A binder for the Oceanospirillales transcription elongation factor GreAB had to cover a chemically mixed site, where helices, strands and loops placed hydrophobic side chains and exposed backbone among charges of both signs.

Target sequence: MNKTRLAEQLLNAVQNELTTMLGAVDQARDNAVHEQSKPENQYDTLALEAAYLAHGQSVRAAELQRQITVLKHFESVDFKCDSAVAVGAVVHLREHSNQLSQWLWVVPVAGGVELQFEEINVTTITSDAPLGRKVLGCYEGDEILLRLGSNEKCFEVVSVI

Starting minibinder, 63 residues: SREEIISALNAALAGVIHSQRRIRIEYPIPDEDTEEGRLAAESLENLKQAKAALEAKIKRLKQ

Computed backbone of the complex, before any changes:
Amino acid sequence: MNKTRLAEQLLNAVQNELTTMLGAVDQARDNAVHEQSKPENQYDTLALEAAYLAHGQSVRAAELQRQITVLKHFESVDFKCDSAVAVGAVVHLREHSNQLSQWLWVVPVAGGVELQFEEINVTTITSDAPLGRKVLGCYEGDEILLRLGSNEKCFEVVSVI
Amino acid sequence: SREEIISALNAALAGVIHSQRRIRIEYPIPDEDTEEGRLAAESLENLKQAKAALEAKIKRLKQ
């Protein structure tokens, strides 16, 4: 798996999300300013709602920018078959009951992003998320018990890359 | 105006992308044997369709 390609996709995905959010923020701010310029009346609620939307989207945009900054300095590290899962590892899990594969990338930020590499879906997780904490320190060949909602399922760590 | 419509569609698209990420953070491996896992998988599929529709609509308005 080419991790440089994955890292480019992740950065691009977060940058694209930010670009979309900035477009929404600019319009929400314009709407809020316009509504606040009107004479006071019983409809001030609309301007306040627009201002709350603009504020919430601005907070999200700032978080996305922080993630972009971290990702730009995140160096790809290749893992060997005797390496423990750590931040930077791509982990291939196989569920025992159905032999279905799951591909997770442990990243410092930007969890919950779905990436595509050579027809493989890779989902990012952070090391402080429940699943991230469960896979940290595992080795190839380890079996882990994951709680998925109200169920427990057994997975084999097929590879750490 | 066209620009106001595009901005509203971008707001909806941003919300869809954010919702997808929140679900994937909480349920990175949805288990369809449970109700919460089924709901997560169904929500992600619905959001995928909504995302595609919003993207197509924005693209057409920008032509």

The binder's first helix ran along a target helix toward target Gly111 and Glu114, and the following loop reached target Leu131 and Lys153. All structures and binding changes described here were computed by a model, and none was measured. Each step made one mutation in the running best.

## Step 1: Thr34Val

Thr34, in the binder's loop, rested against target Asn151. Replacing it with valine improved predicted binding, and Thr34Val was carried forward. Valine, which has a methyl in place of threonine's hydroxyl, lay against the same asparagine, so the contacts did not explain the gain.

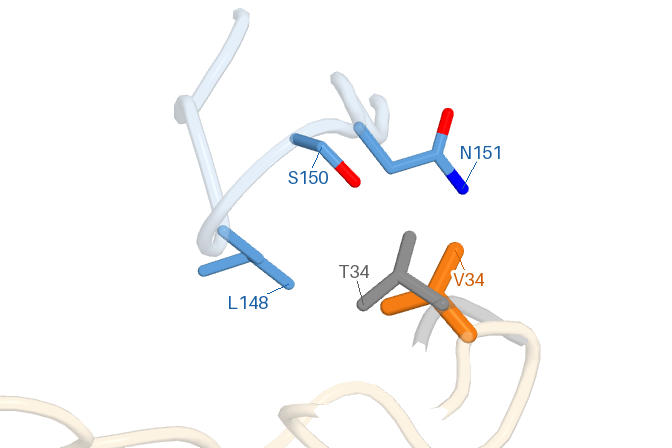
Thr34Val is shown with the old side chain in gray, the new one in orange, and target Leu148, Ser150 and Asn151 in blue. Only one of the repeated predictions is pictured each time, with dashes for its possible hydrogen bonds; some don't hold up in repeat predictions, and the text doesn't count them.

## Step 2: Ile25Tyr

Ile25, on the binder's first helix, touched target Gly111. With tyrosine there, the design ranked far lower than the running best. It could not be placed reliably on the target, perhaps because the long, rigid side chain needed more room than this spot offered.

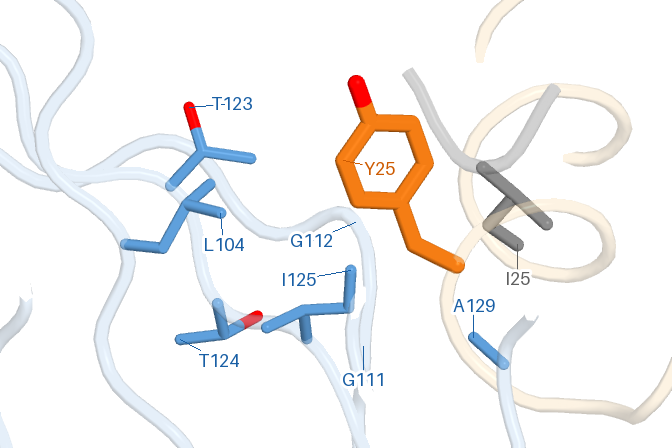
Ile25Tyr is shown with target Gly111, Thr123 and Ile125.

## Step 3: Ile29Leu

The binder's loop residue Ile29 sat among target Gln102, Leu131, Leu148 and Phe155. Its isomer leucine made the modelled interaction much weaker, leaving no trustworthy arrangement of the complex. Since both residues are hydrophobic and equal in size, the position of the branch probably mattered, either for fit or for loop shape.

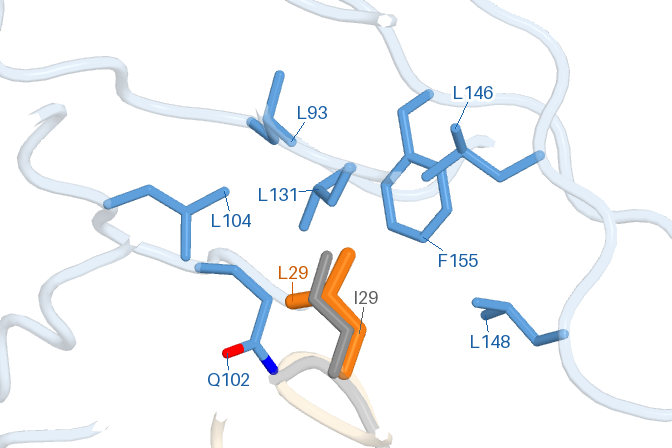
Ile29Leu appears among target Gln102, Leu131, Leu148 and Phe155.

## Step 4: Arg24Phe

Arg24 of the binder's first helix lay against target Gly112 and formed a salt bridge with Glu114. Phenylalanine was predicted to be severely damaging. Its contacts were uncertain, but a neutral ring cannot pair with a carboxylate as arginine does, which may account for the loss.

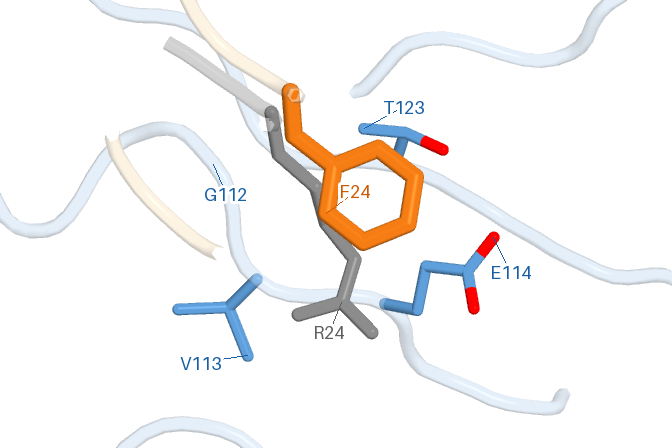
Arg24Phe is drawn beside target Gly112, Val113 and Glu114.

## Step 5: Asn10Gln

Earlier in the same binder helix, Asn10 only grazed target Thr20. Lengthening it to glutamine sharply reduced predicted binding. The model settled on no clear placement, and the faint original contact did not explain so large an effect from one methylene.

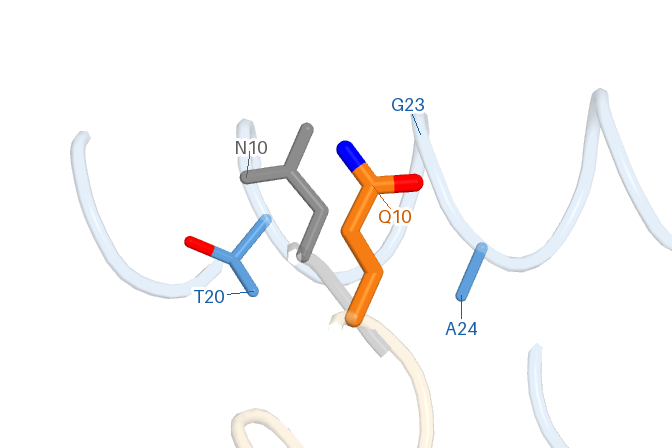
Asn10Gln is shown near target Thr20, Gly23 and Ala24.

## Step 6: Arg21Val

From the first helix, binder Arg21 formed a salt bridge with target Glu17, hydrogen bonded to Gln67 and the Gly111 backbone, and touched Val113, while lying near the like charge of Arg60. The valine variant ranked far lower and had no dependable binding geometry. A short hydrocarbon could replace none of those polar bonds, a cost that presumably outweighed any relief of repulsion.

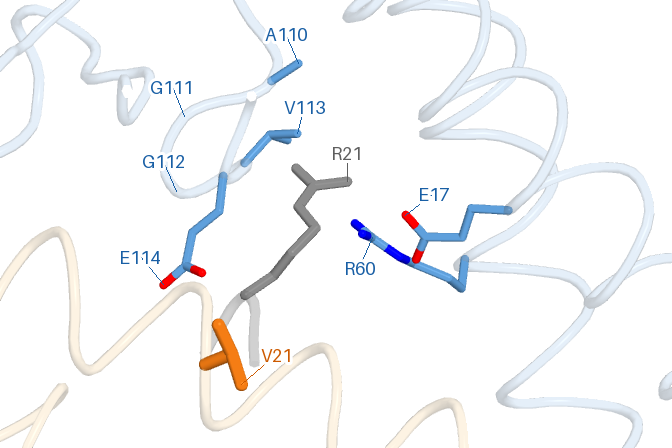
Arg21Val appears with target Glu17, Arg60, Gly111 and Val113.

## Step 7: Val34Ser

The binder's Val34, lying against target Asn151, was changed to serine. Predicted binding was essentially unchanged, and valine stayed. Serine only brushed target residues Leu148 through Asn151, and binder Asp31 lost its hydrogen bond to Asn151. A hydrophobic side chain was apparently not required at position 34.

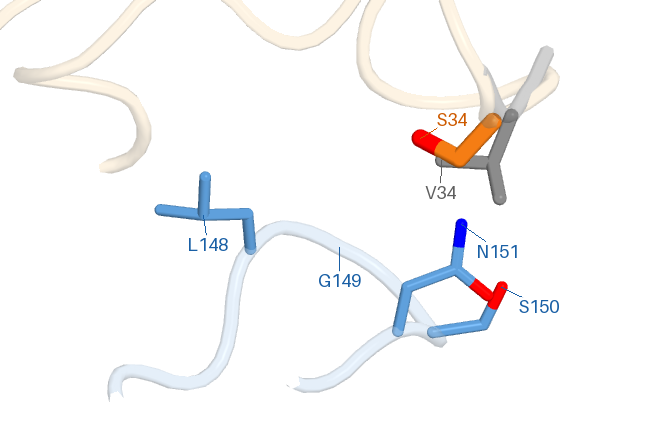
Val34Ser is drawn with target Leu148, Gly149, Ser150 and Asn151.

## Step 8: Ile25His

Histidine replaced binder Ile25, next to target Gly111. The mutation was predicted to be tolerated, without a gain, so isoleucine was kept.

Histidine touched target Gly111, Ile125, Thr126, Asp128 and Ala129, and hydrogen bonded to the backbone and side chain of Thr126. Meanwhile, binder Pro28 lost contact with target Ile125, and binder Ile29 with target Leu148. These gains and losses may have cancelled, with the smaller ring fitting where tyrosine's seemingly could not.

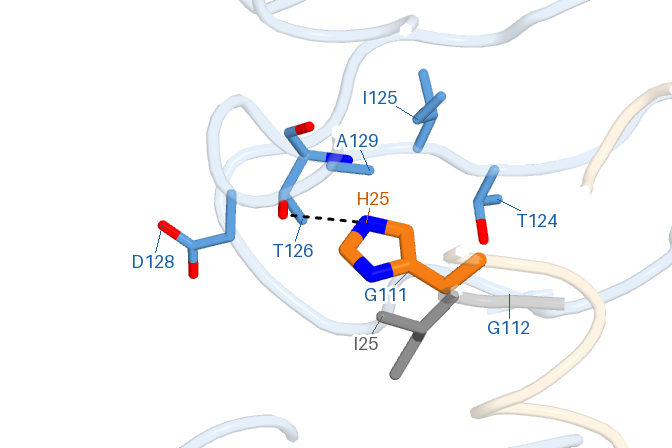
Ile25His is shown with target Gly111, Ile125, Thr126, Asp128 and Ala129.

## Step 9: Ile29Tyr

Tyrosine was tried in place of binder Ile29, within the patch around target Leu131, Leu148 and Phe155. The modelled interaction became far weaker. No reliable structure emerged, but a bulky ring with a polar tip was plausibly a poor match for a hydrophobic space that suited isoleucine.

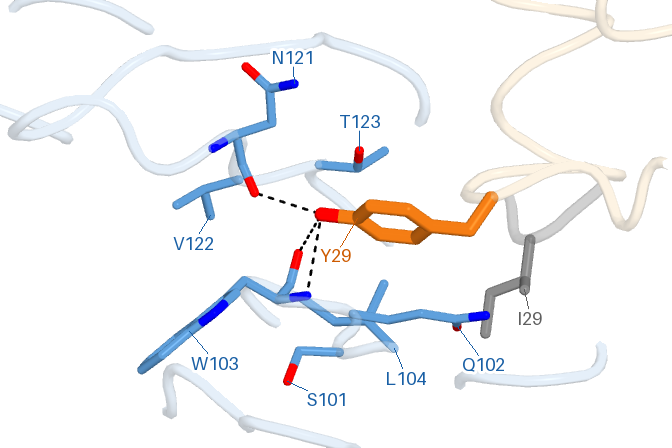
Ile29Tyr appears with target Gln102, Trp103, Leu104 and Thr123.

## Step 10: Asp33Arg

Asp33 in the binder's loop leaned on target Lys153 and formed a salt bridge with it. Reversing the charge with arginine greatly reduced predicted binding. The variant's position was unresolved, though turning an attraction to the lysine into a repulsion was a likely cause.

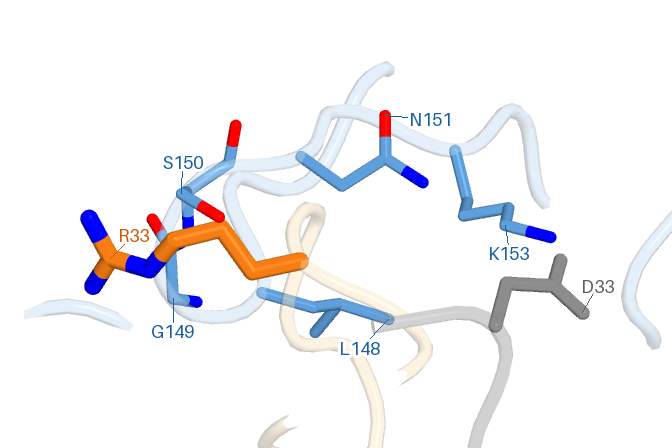
Asp33Arg is laid onto the earlier design's pose, near target Asn151 and Lys153.

## Step 11: His18Asp

His18, on the binder's first helix, lay against target Arg60. The aspartate variant ranked about level with the running best and was not adopted. Although its charge complemented the arginine, aspartate made no consistent target contact, and the binder sat differently. The tie therefore said little about whether histidine was dispensable in the original arrangement.

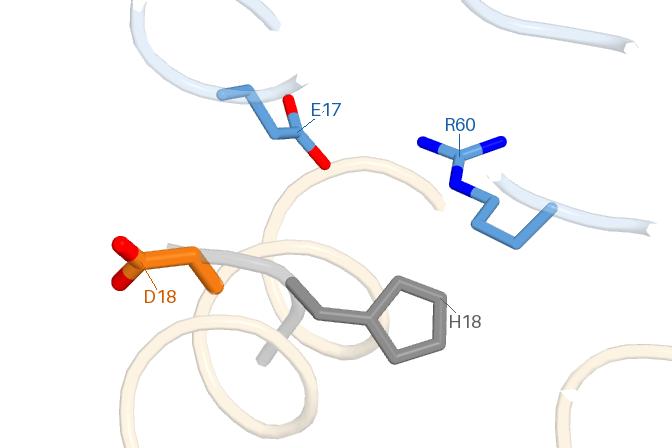
His18Asp is drawn with target Glu17 and Arg60.

## Step 12: Glu36Asp

On the binder's second helix, Glu36 touched target Gly149 and hydrogen bonded to the Ser150 backbone. Shortening it to aspartate was predicted to be highly damaging, and the complex became uncertain. Because the charge was preserved, lost reach was a reasonable explanation, though aspartate also suits helices less well.

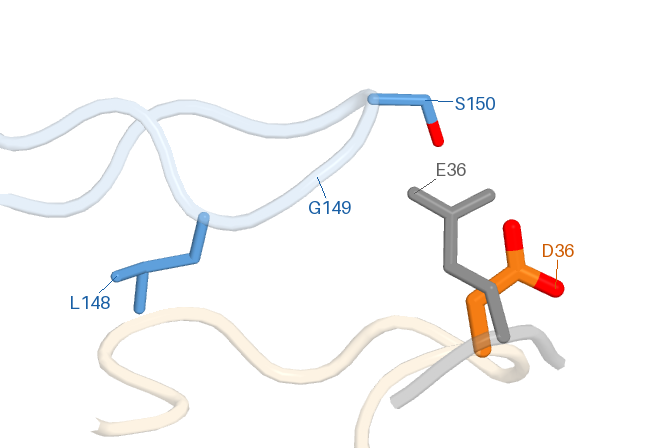
Glu36Asp is overlaid on the earlier design's pose, beside target Leu148, Gly149 and Ser150.

## Step 13: Ile29Val

Binder Ile29, in contact with target Leu131, Leu148 and Phe155, was trimmed by one carbon to valine. This design ranked far lower, with no convincing placement. Valine kept isoleucine's branching and leucine had kept its volume, so the position seemed to need both.

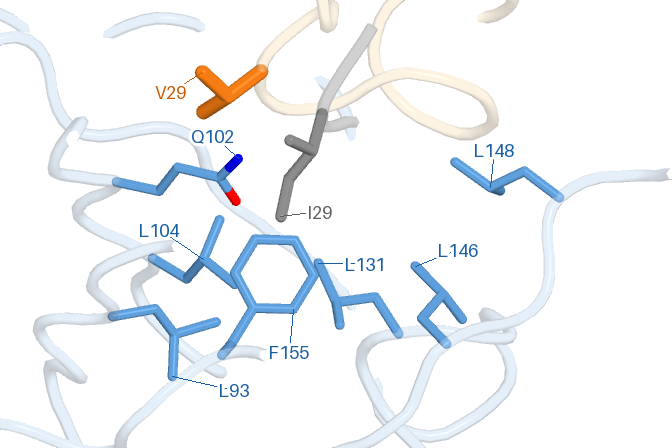
Ile29Val is shown among target Leu104, Leu131, Leu148 and Phe155.

## Step 14: Val34Asp

Aspartate replaced binder Val34 beside target Asn151. Predicted binding fell steeply, and the new contacts could not be established. Since threonine, valine and serine had all been accommodated, charge was the likelier problem than polarity, perhaps through repulsion from the binder's own Asp31, Asp33 and Glu36.

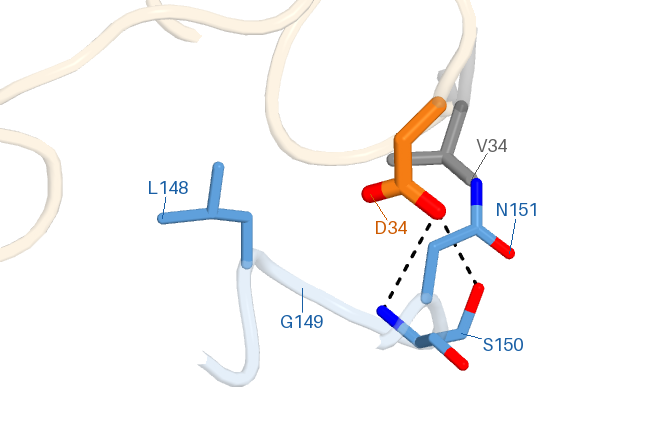
Val34Asp appears beside target Gly149, Ser150 and Asn151.

## Step 15: Ile29Ser

Serine took the place of binder Ile29 against target Gln102, Leu131, Leu148 and Phe155. The modelled interaction weakened greatly, with no well-defined complex. A small polar residue probably left the hydrophobic patch uncovered, consistent with a need for isoleucine's size and shape.

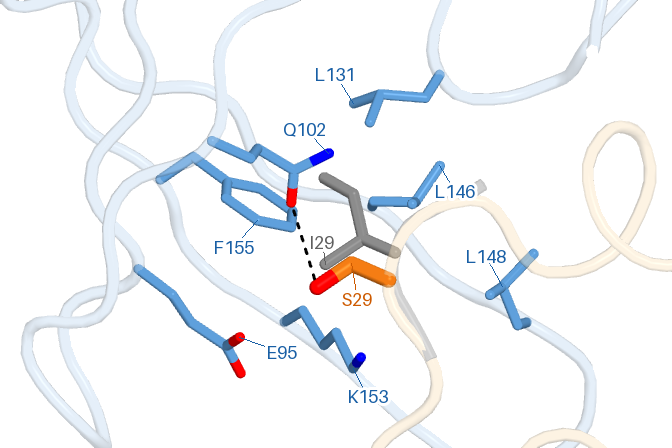
Ile29Ser is drawn with target Gln102, Leu131, Leu148 and Phe155.

## Step 16: Asp31Ala

The binder's loop residue Asp31 touched target Leu148, hydrogen bonded to Asn151 and formed a salt bridge with Lys153. Alanine was predicted to be very damaging and left the binder's placement in doubt. Removing the carboxylate ruled out both polar interactions, which had probably helped anchor the loop.

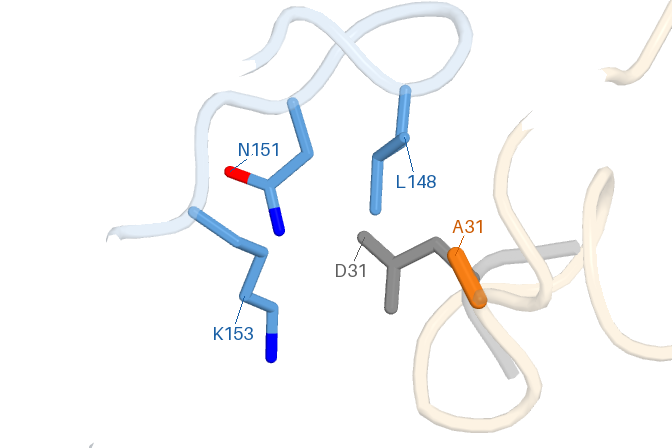
Asp31Ala is laid onto the earlier design's pose, with target Leu148, Asn151 and Lys153.

## Step 17: Arg22Glu

Arg22, on the binder's first helix, had no lasting contact with the target. Switching it to glutamate greatly improved predicted binding, and the variant became the running best.

Glutamate made no lasting target contact either, and binder Val34 lost its contact with target Asn151, so the interface offered no direct explanation. A shift in overall charge or in interactions within the binder may have contributed.

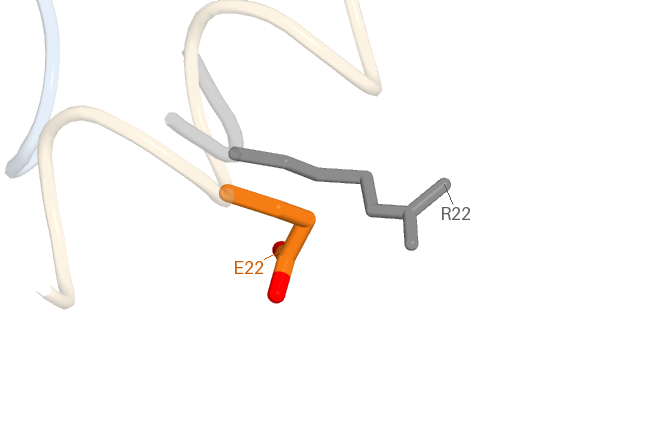
Arg22Glu is shown with no target residue close enough to be drawn.

## What the predictions favored

The best design overall carried Thr34Val/Arg22Glu. It ranked far higher than the start, and its interface was predicted with confidence.

Final sequence: SREEIISALNAALAGVIHSQREIRIEYPIPDEDVEEGRLAAESLENLKQAKAALEAKIKRLKQ

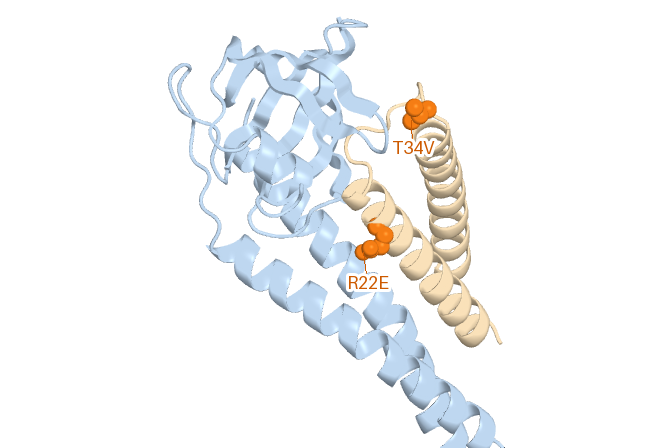
The final complex is shown with the target in pale blue, the binder in pale orange and the Thr34Val/Arg22Glu side chains as orange spheres.

The predictions favored a closely fitted hydrophobic anchor supported by polar pairs. The anchor was binder Ile29, against target Leu104, Leu131, Leu148 and Phe155. On the binder's first helix, arginines at 21 and 24 paired with target Glu17 and Glu114. Binder aspartates at 31 and 33 met target Lys153, and glutamate at 36 reached target Ser150.

Elsewhere on the binder, the model preferred asparagine at 10, glutamate at 22, isoleucine or histidine at 25, and a small neutral residue such as valine or serine at 34. It disfavored reshaping the anchor, removing or reversing the paired charges, shortening Glu36, lengthening Asn10, and placing tyrosine at 25 or aspartate at 34.